Side-chain replacements in a minibinder for alpha-ribazole phosphatase

The target is alpha-ribazole phosphatase from Alphaproteobacteria.

Target sequence: MGVILLRHTRPDVAEGTCYGRTDYPPAESFSEEAAEVLAALPPVHRVLSSPLLRCTRLADHIGAARGLPVETDPRLIEIDFGAWEGTPWAEVPRDGLDHWAAHFYESRPHGGESVGMFYARVVPFLEEMHGAGTVLAVTHAGLMRAALHHAGREGAWQMKFPYGSFIELP

Starting binder sequence: SLAEGSSRTMGFIMQDIEDEEFLREAYEILAEGQRRRGRFRPGMRLTELLAAADAEDMARLLRAPDRARERNR

All structures and binding outcomes described here are computed predictions rather than measurements.

1. The mutant G5A+D19P is predicted to bind more weakly than the starting design, which remains the parent sequence. In the binder, Gly5 of helix 1 grazes the target's Ala101 and Phe104, and Asp19, in the following loop, makes a backbone hydrogen bond to target Glu15. The mutant cannot be placed reliably on the target, so its contacts are unknown. Proline lacks a backbone NH and may distort the loop, or alanine's methyl group may crowd the helix.

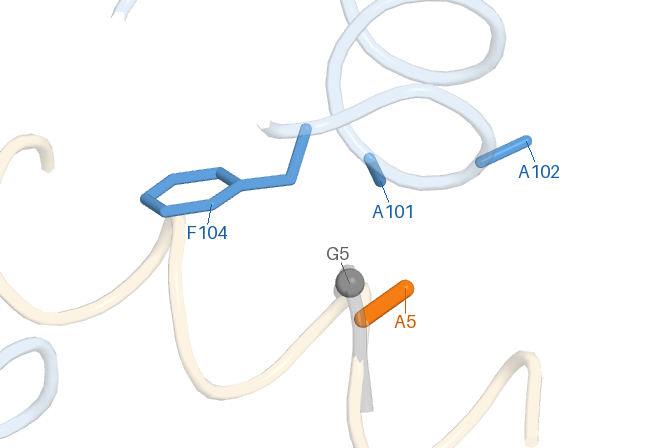
G5A beside target Ala101, Ala102 and Phe104, with the old side chain in gray, the new one in orange and target residues in blue. Dashes in these pictures mark polar contacts in a single prediction; the text counts only contacts that most of the models share.

2. With I17H+D19H, predicted binding is reduced, and the parent sequence stays. The binder's loop residue Ile17 lightly touches target Glu15, Gly16 and Lys160, while its Asp19 bonds to Glu15 through the backbone. No dependable complex emerges for the mutant. Two imidazole rings may alter the loop's shape, though neither replacement can be singled out.

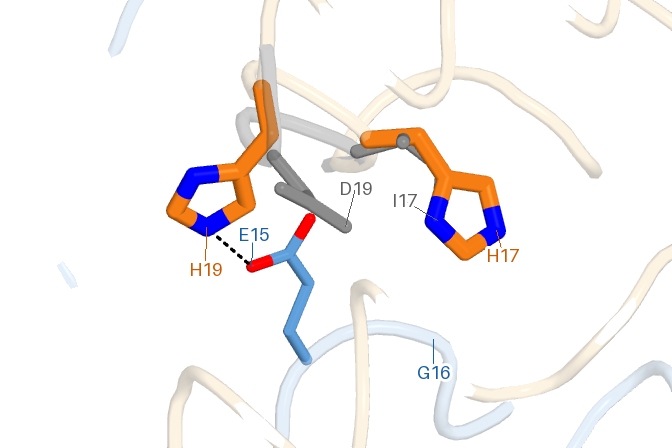
I17H+D19H with target Glu15 and Gly16.

3. I13A+E18R is predicted to weaken binding greatly and is dropped. Binder Ile13, in helix 1, rests against target Trp89. In the binder's loop, Glu18 forms a salt bridge with target Arg10, a backbone hydrogen bond to Glu15 and a packing contact with Tyr163. The mutant's position is uncertain, but the chemistry suggests two costs: alanine offers the tryptophan little nonpolar surface, and arginine brings a positive charge toward the positive Arg10.

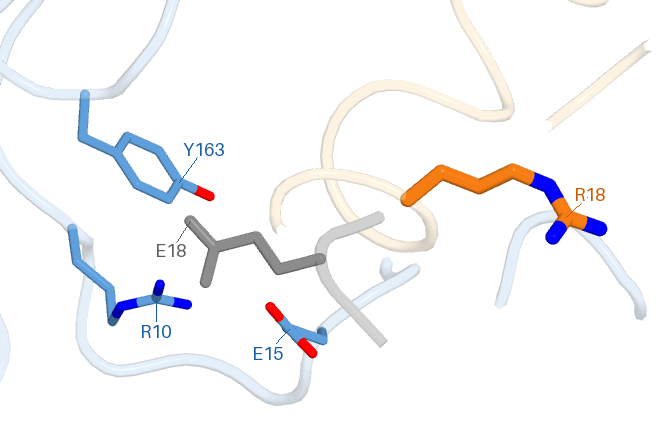
E18R with target Arg10, Glu15 and Tyr163.

4. The F12N mutant is expected to be a far weaker binder, so Phe12 stays. This helix 1 residue sits among the target's Ile79, Phe81, Trp100, Phe104 and Trp157, a hydrophobic and largely aromatic pocket. With asparagine, no reliable bound arrangement is found. A small polar amide probably leaves the pocket underfilled and gains little in return for shedding its water. Because the replacement comes alone, the loss can be assigned to this position.

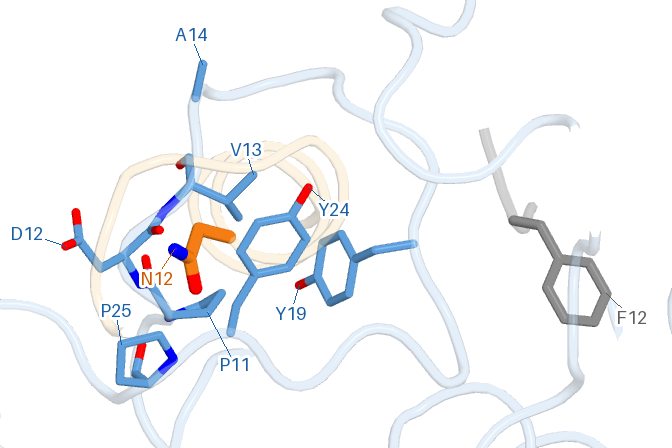
The F12N mutant laid onto the parent's pose, with target Pro11, Asp12, Val13, Ala14, Tyr19, Tyr24 and Pro25 drawn.

5. E18Q leaves predicted binding essentially unchanged and is not carried forward. The binder's Gln18 makes a hydrogen bond to target Arg10 in place of the salt bridge and keeps the backbone bond to target Glu15. Elsewhere, binder Arg63 comes near the like-charged target Arg94. A neutral amide appears to serve about as well as a negative charge at position 18.

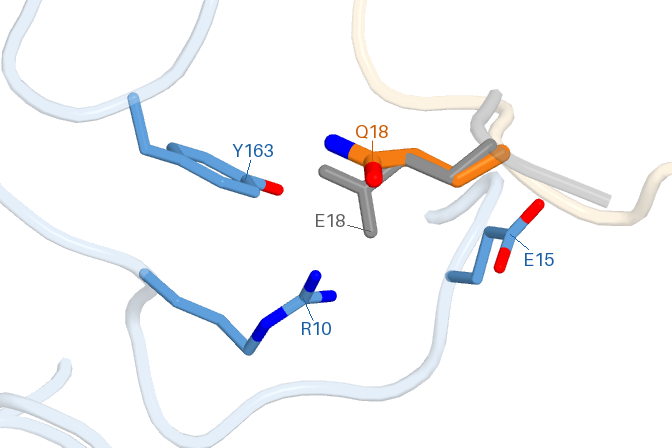
E18Q with target Arg10, Glu15 and Tyr163.

6. For M14L+T47D, predicted binding is stronger, and this mutant becomes the parent sequence. In binder helix 1, Met14 makes a backbone hydrogen bond to target Lys160, which Leu14 only brushes. In helix 3, Thr47 lightly touches target Gln158, and Asp47 adds an equally faint contact with target Met159. These contacts do not explain the gain. Aspartate may suit the positive charge of nearby Lys160, and leucine is less flexible than methionine, but their effects cannot be separated.

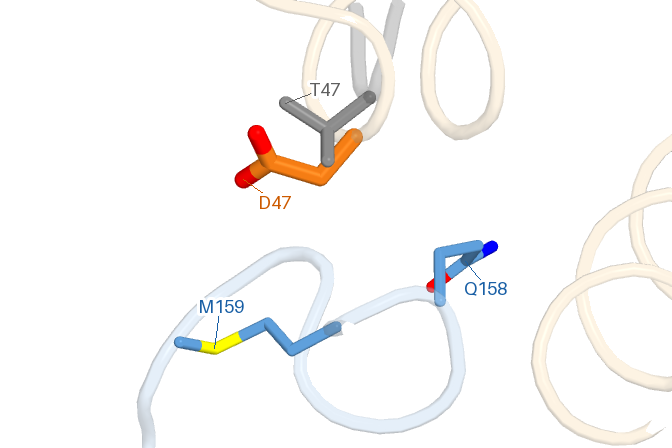
T47D with target Gln158 and Met159.

7. S7L+L14D sharply reduces predicted binding, and neither replacement is kept. Both lie in binder helix 1, where Ser7 hydrogen-bonds to target Gln158 and Leu14 skims target Lys160. The mutant has no trustworthy placement. Leucine cannot reproduce a hydroxyl's hydrogen bond, and aspartate favors helices much less than leucine does, so either could contribute. Putting an acid near a lysine does not ensure a gain.

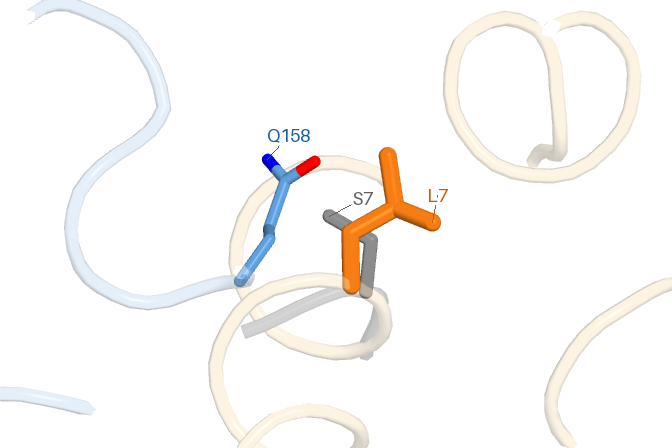
S7L with target Gln158.

8. The I13Y mutant is expected to bind about as well as the parent sequence, which is retained. Binder Tyr13 lies against target Trp89 as isoleucine does, and binder Phe12 now reaches that tryptophan too. The position seems to accept either a branched or an aromatic surface, with no evident reward for extra size.

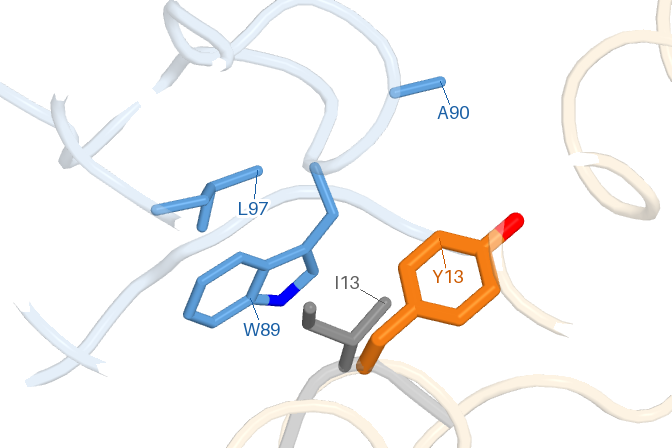
I13Y with target Trp89, Ala90 and Leu97.

9. After E18A, predicted binding is about the same, and the parent sequence keeps Glu18. Binder Ala18 packs against target Glu15, giving up the backbone bond to it and the salt bridge to target Arg10, but also removing a negative charge from beside Glu15. Meanwhile, binder Asp16 trades its bonds to target Arg7, Tyr19 and Tyr163 for bonds to Gly16 and Trp89. Losses and gains may cancel. This suggests that losing the salt bridge is not enough to explain mutant 3.

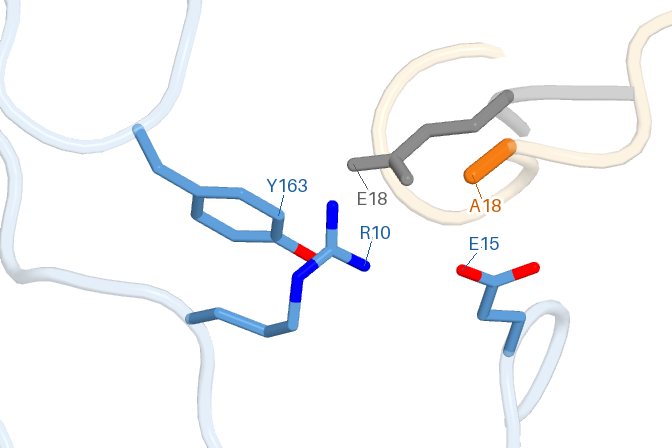
E18A with target Arg10, Glu15 and Tyr163.

10. I17Y makes little difference to predicted binding and is not adopted. Binder Tyr17 keeps the backbone hydrogen bond that Ile17 makes to target Lys160 in the parent, and it packs against target Glu15 and Gly16. Binder Asp16 again leaves target Arg7 and Tyr19 for Gly16 and Trp89, while binder Gly11 loses its backbone bond to target Arg145. The added packing may only offset what is lost nearby.

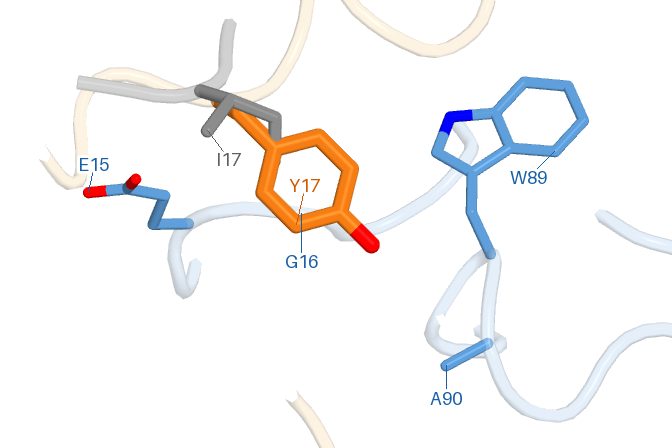
I17Y with target Glu15, Gly16, Trp89 and Ala90.

11. S7N+A51G is predicted to weaken binding, so the parent sequence stands. Binder Asn7 rests against target Gln158 without the hydrogen bond that serine makes. In binder helix 3, Ala51 grazes target Gly155 and Gln158, whereas Gly51 reaches only Gln158. The missing bond and glycine's tendency to loosen a helix are both plausible causes. A new contact between binder Phe12 and target Gly142, and the separation of binder Glu18 from the like charge of target Glu15, apparently do not compensate.

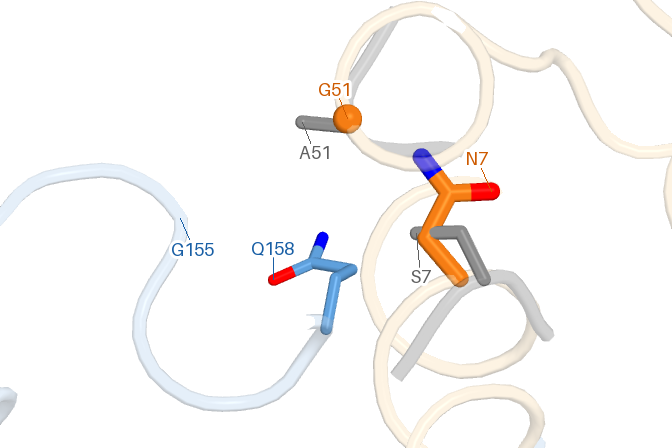
S7N+A51G with target Gly155 and Gln158.

12. P65F is predicted to strengthen binding greatly, and the mutant becomes the parent sequence. In binder helix 4, Pro65 just reaches target Ala90, while Phe65 lightly touches target Trp89 and Leu97. Elsewhere, binder Ile13 gains packing against target Leu97, as does binder Glu18 against target Glu15. Binder Asp16 gains a backbone bond to target Gly16 but loses its bonds to Tyr19 and Tyr163, and binder Gly11 loses its bond to target Arg145. The ring's faint contacts hardly account for so large a gain. Removing proline may also let helix 4 settle better against this hydrophobic patch.

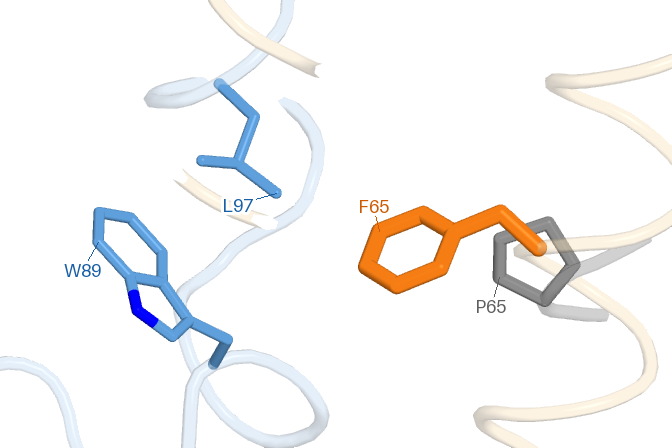
P65F with target Trp89 and Leu97, the old binder laid onto the new pose.

13. With A68W, predicted binding is improved, and the replacement joins the parent sequence. Ala68, in binder helix 4, has no consistent contact with the target, but Trp68 packs against target Trp89 and Ala90. The large indole probably spans a gap that a methyl group cannot. Binder Phe65 now sits firmly against target Leu97, and binder Leu14 and Glu18 gain backbone bonds to target Lys160 and Glu15, respectively. The gain comes even though binder Phe12 loses its packing with target Phe81, and binder Ile13 with target Leu97.

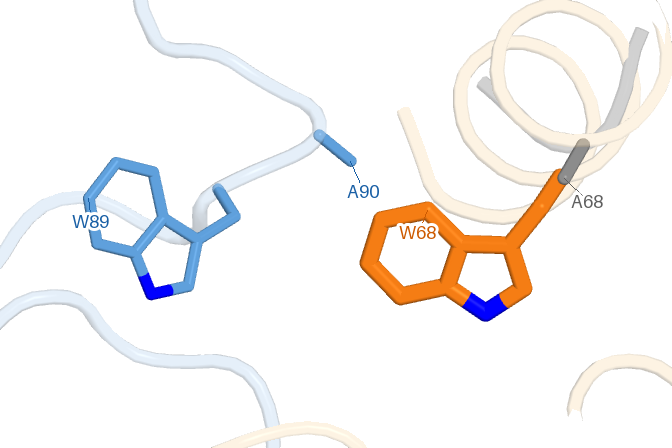
A68W with target Trp89 and Ala90.

14. R8M leaves predicted binding effectively unchanged, and Arg8 is retained. At this position in binder helix 1, arginine and methionine both lie against target Phe104 and Trp157. The aromatic rings therefore seem to use the long nonpolar part of the side chain, with little need for its charge.

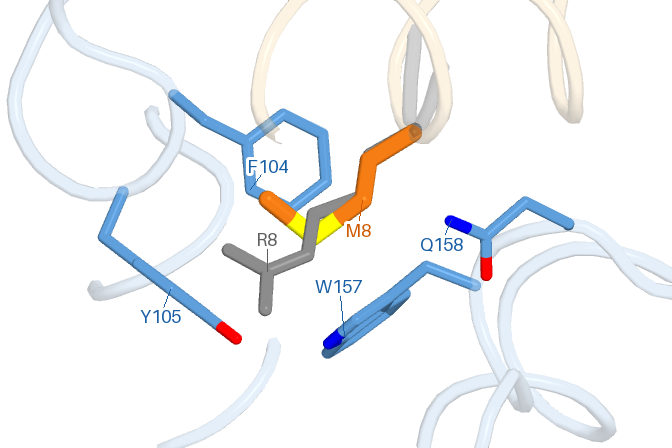
R8M with target Phe104, Tyr105, Trp157 and Gln158.

15. The L50F mutant is expected to be a weaker binder and is set aside. In binder helix 3, Phe50 packs against target Gln158 as leucine does. However, binder Asp47 loses its packing on target Lys160 and its hydrogen bond to that residue's backbone, and binder Ala51 no longer packs against Gln158. Binder Arg45 also approaches the like-charged target Arg153. The bulkier ring may shift the helix at its neighbors' expense.

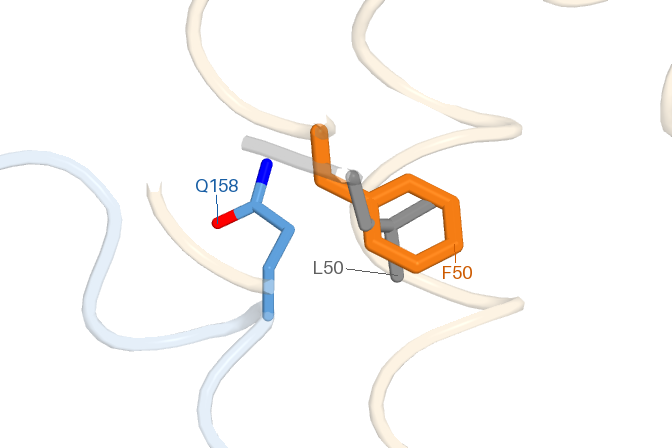
L50F with target Gln158.

The best design of the series is mutant 13, which carries M14L+T47D+P65F+A68W. It is predicted to bind far more strongly than the starting design, and its interface is modelled with confidence.

Final binder sequence: SLAEGSSRTMGFILQDIEDEEFLREAYEILAEGQRRRGRFRPGMRLDELLAAADAEDMARLLRAFDRWRERNR

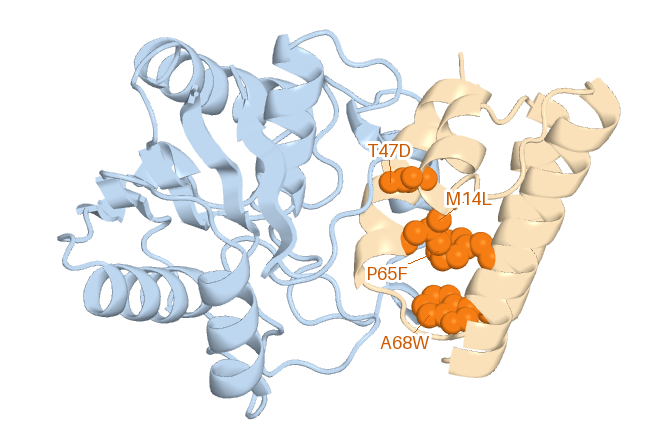
The whole final complex, with the target in pale blue, the binder in pale orange and the side chains that differ from the start as orange spheres.

Against this target, the predictions favor a binder anchored by helix 1, with a large hydrophobic residue, Phe12, among target Trp100, Phe104 and Trp157. Around it, binder position 8 accepts the long side chain of arginine or methionine, and position 13 accepts isoleucine or tyrosine against target Trp89. Binder Ser7 hydrogen-bonds to target Gln158, and both mutants that replace it fare worse, though each has a second replacement. Binder Gln15 bonds to target Arg145 and the backbone of Phe161, but its contribution is untested.

The clearest predicted gains come from aromatic residues at binder positions 65 and 68, facing target Trp89, Ala90 and Leu97. Binder Leu14 and Asp47 are favored as a pair, and modestly sized side chains at 47, 50 and 51 fit along target Gln158 to Lys160. The binder's loop is more tolerant, accepting tyrosine at 17 and glutamine or alanine at 18.

The predictions argue against a small polar residue at binder position 12 and a bulky ring at 50. On the less certain evidence of paired replacements, they also discourage trimming Ile13 to alanine, placing arginine opposite target Arg10, putting aspartate at 14 or glycine at 51 within the helices, and changing Asp19 to proline or histidine.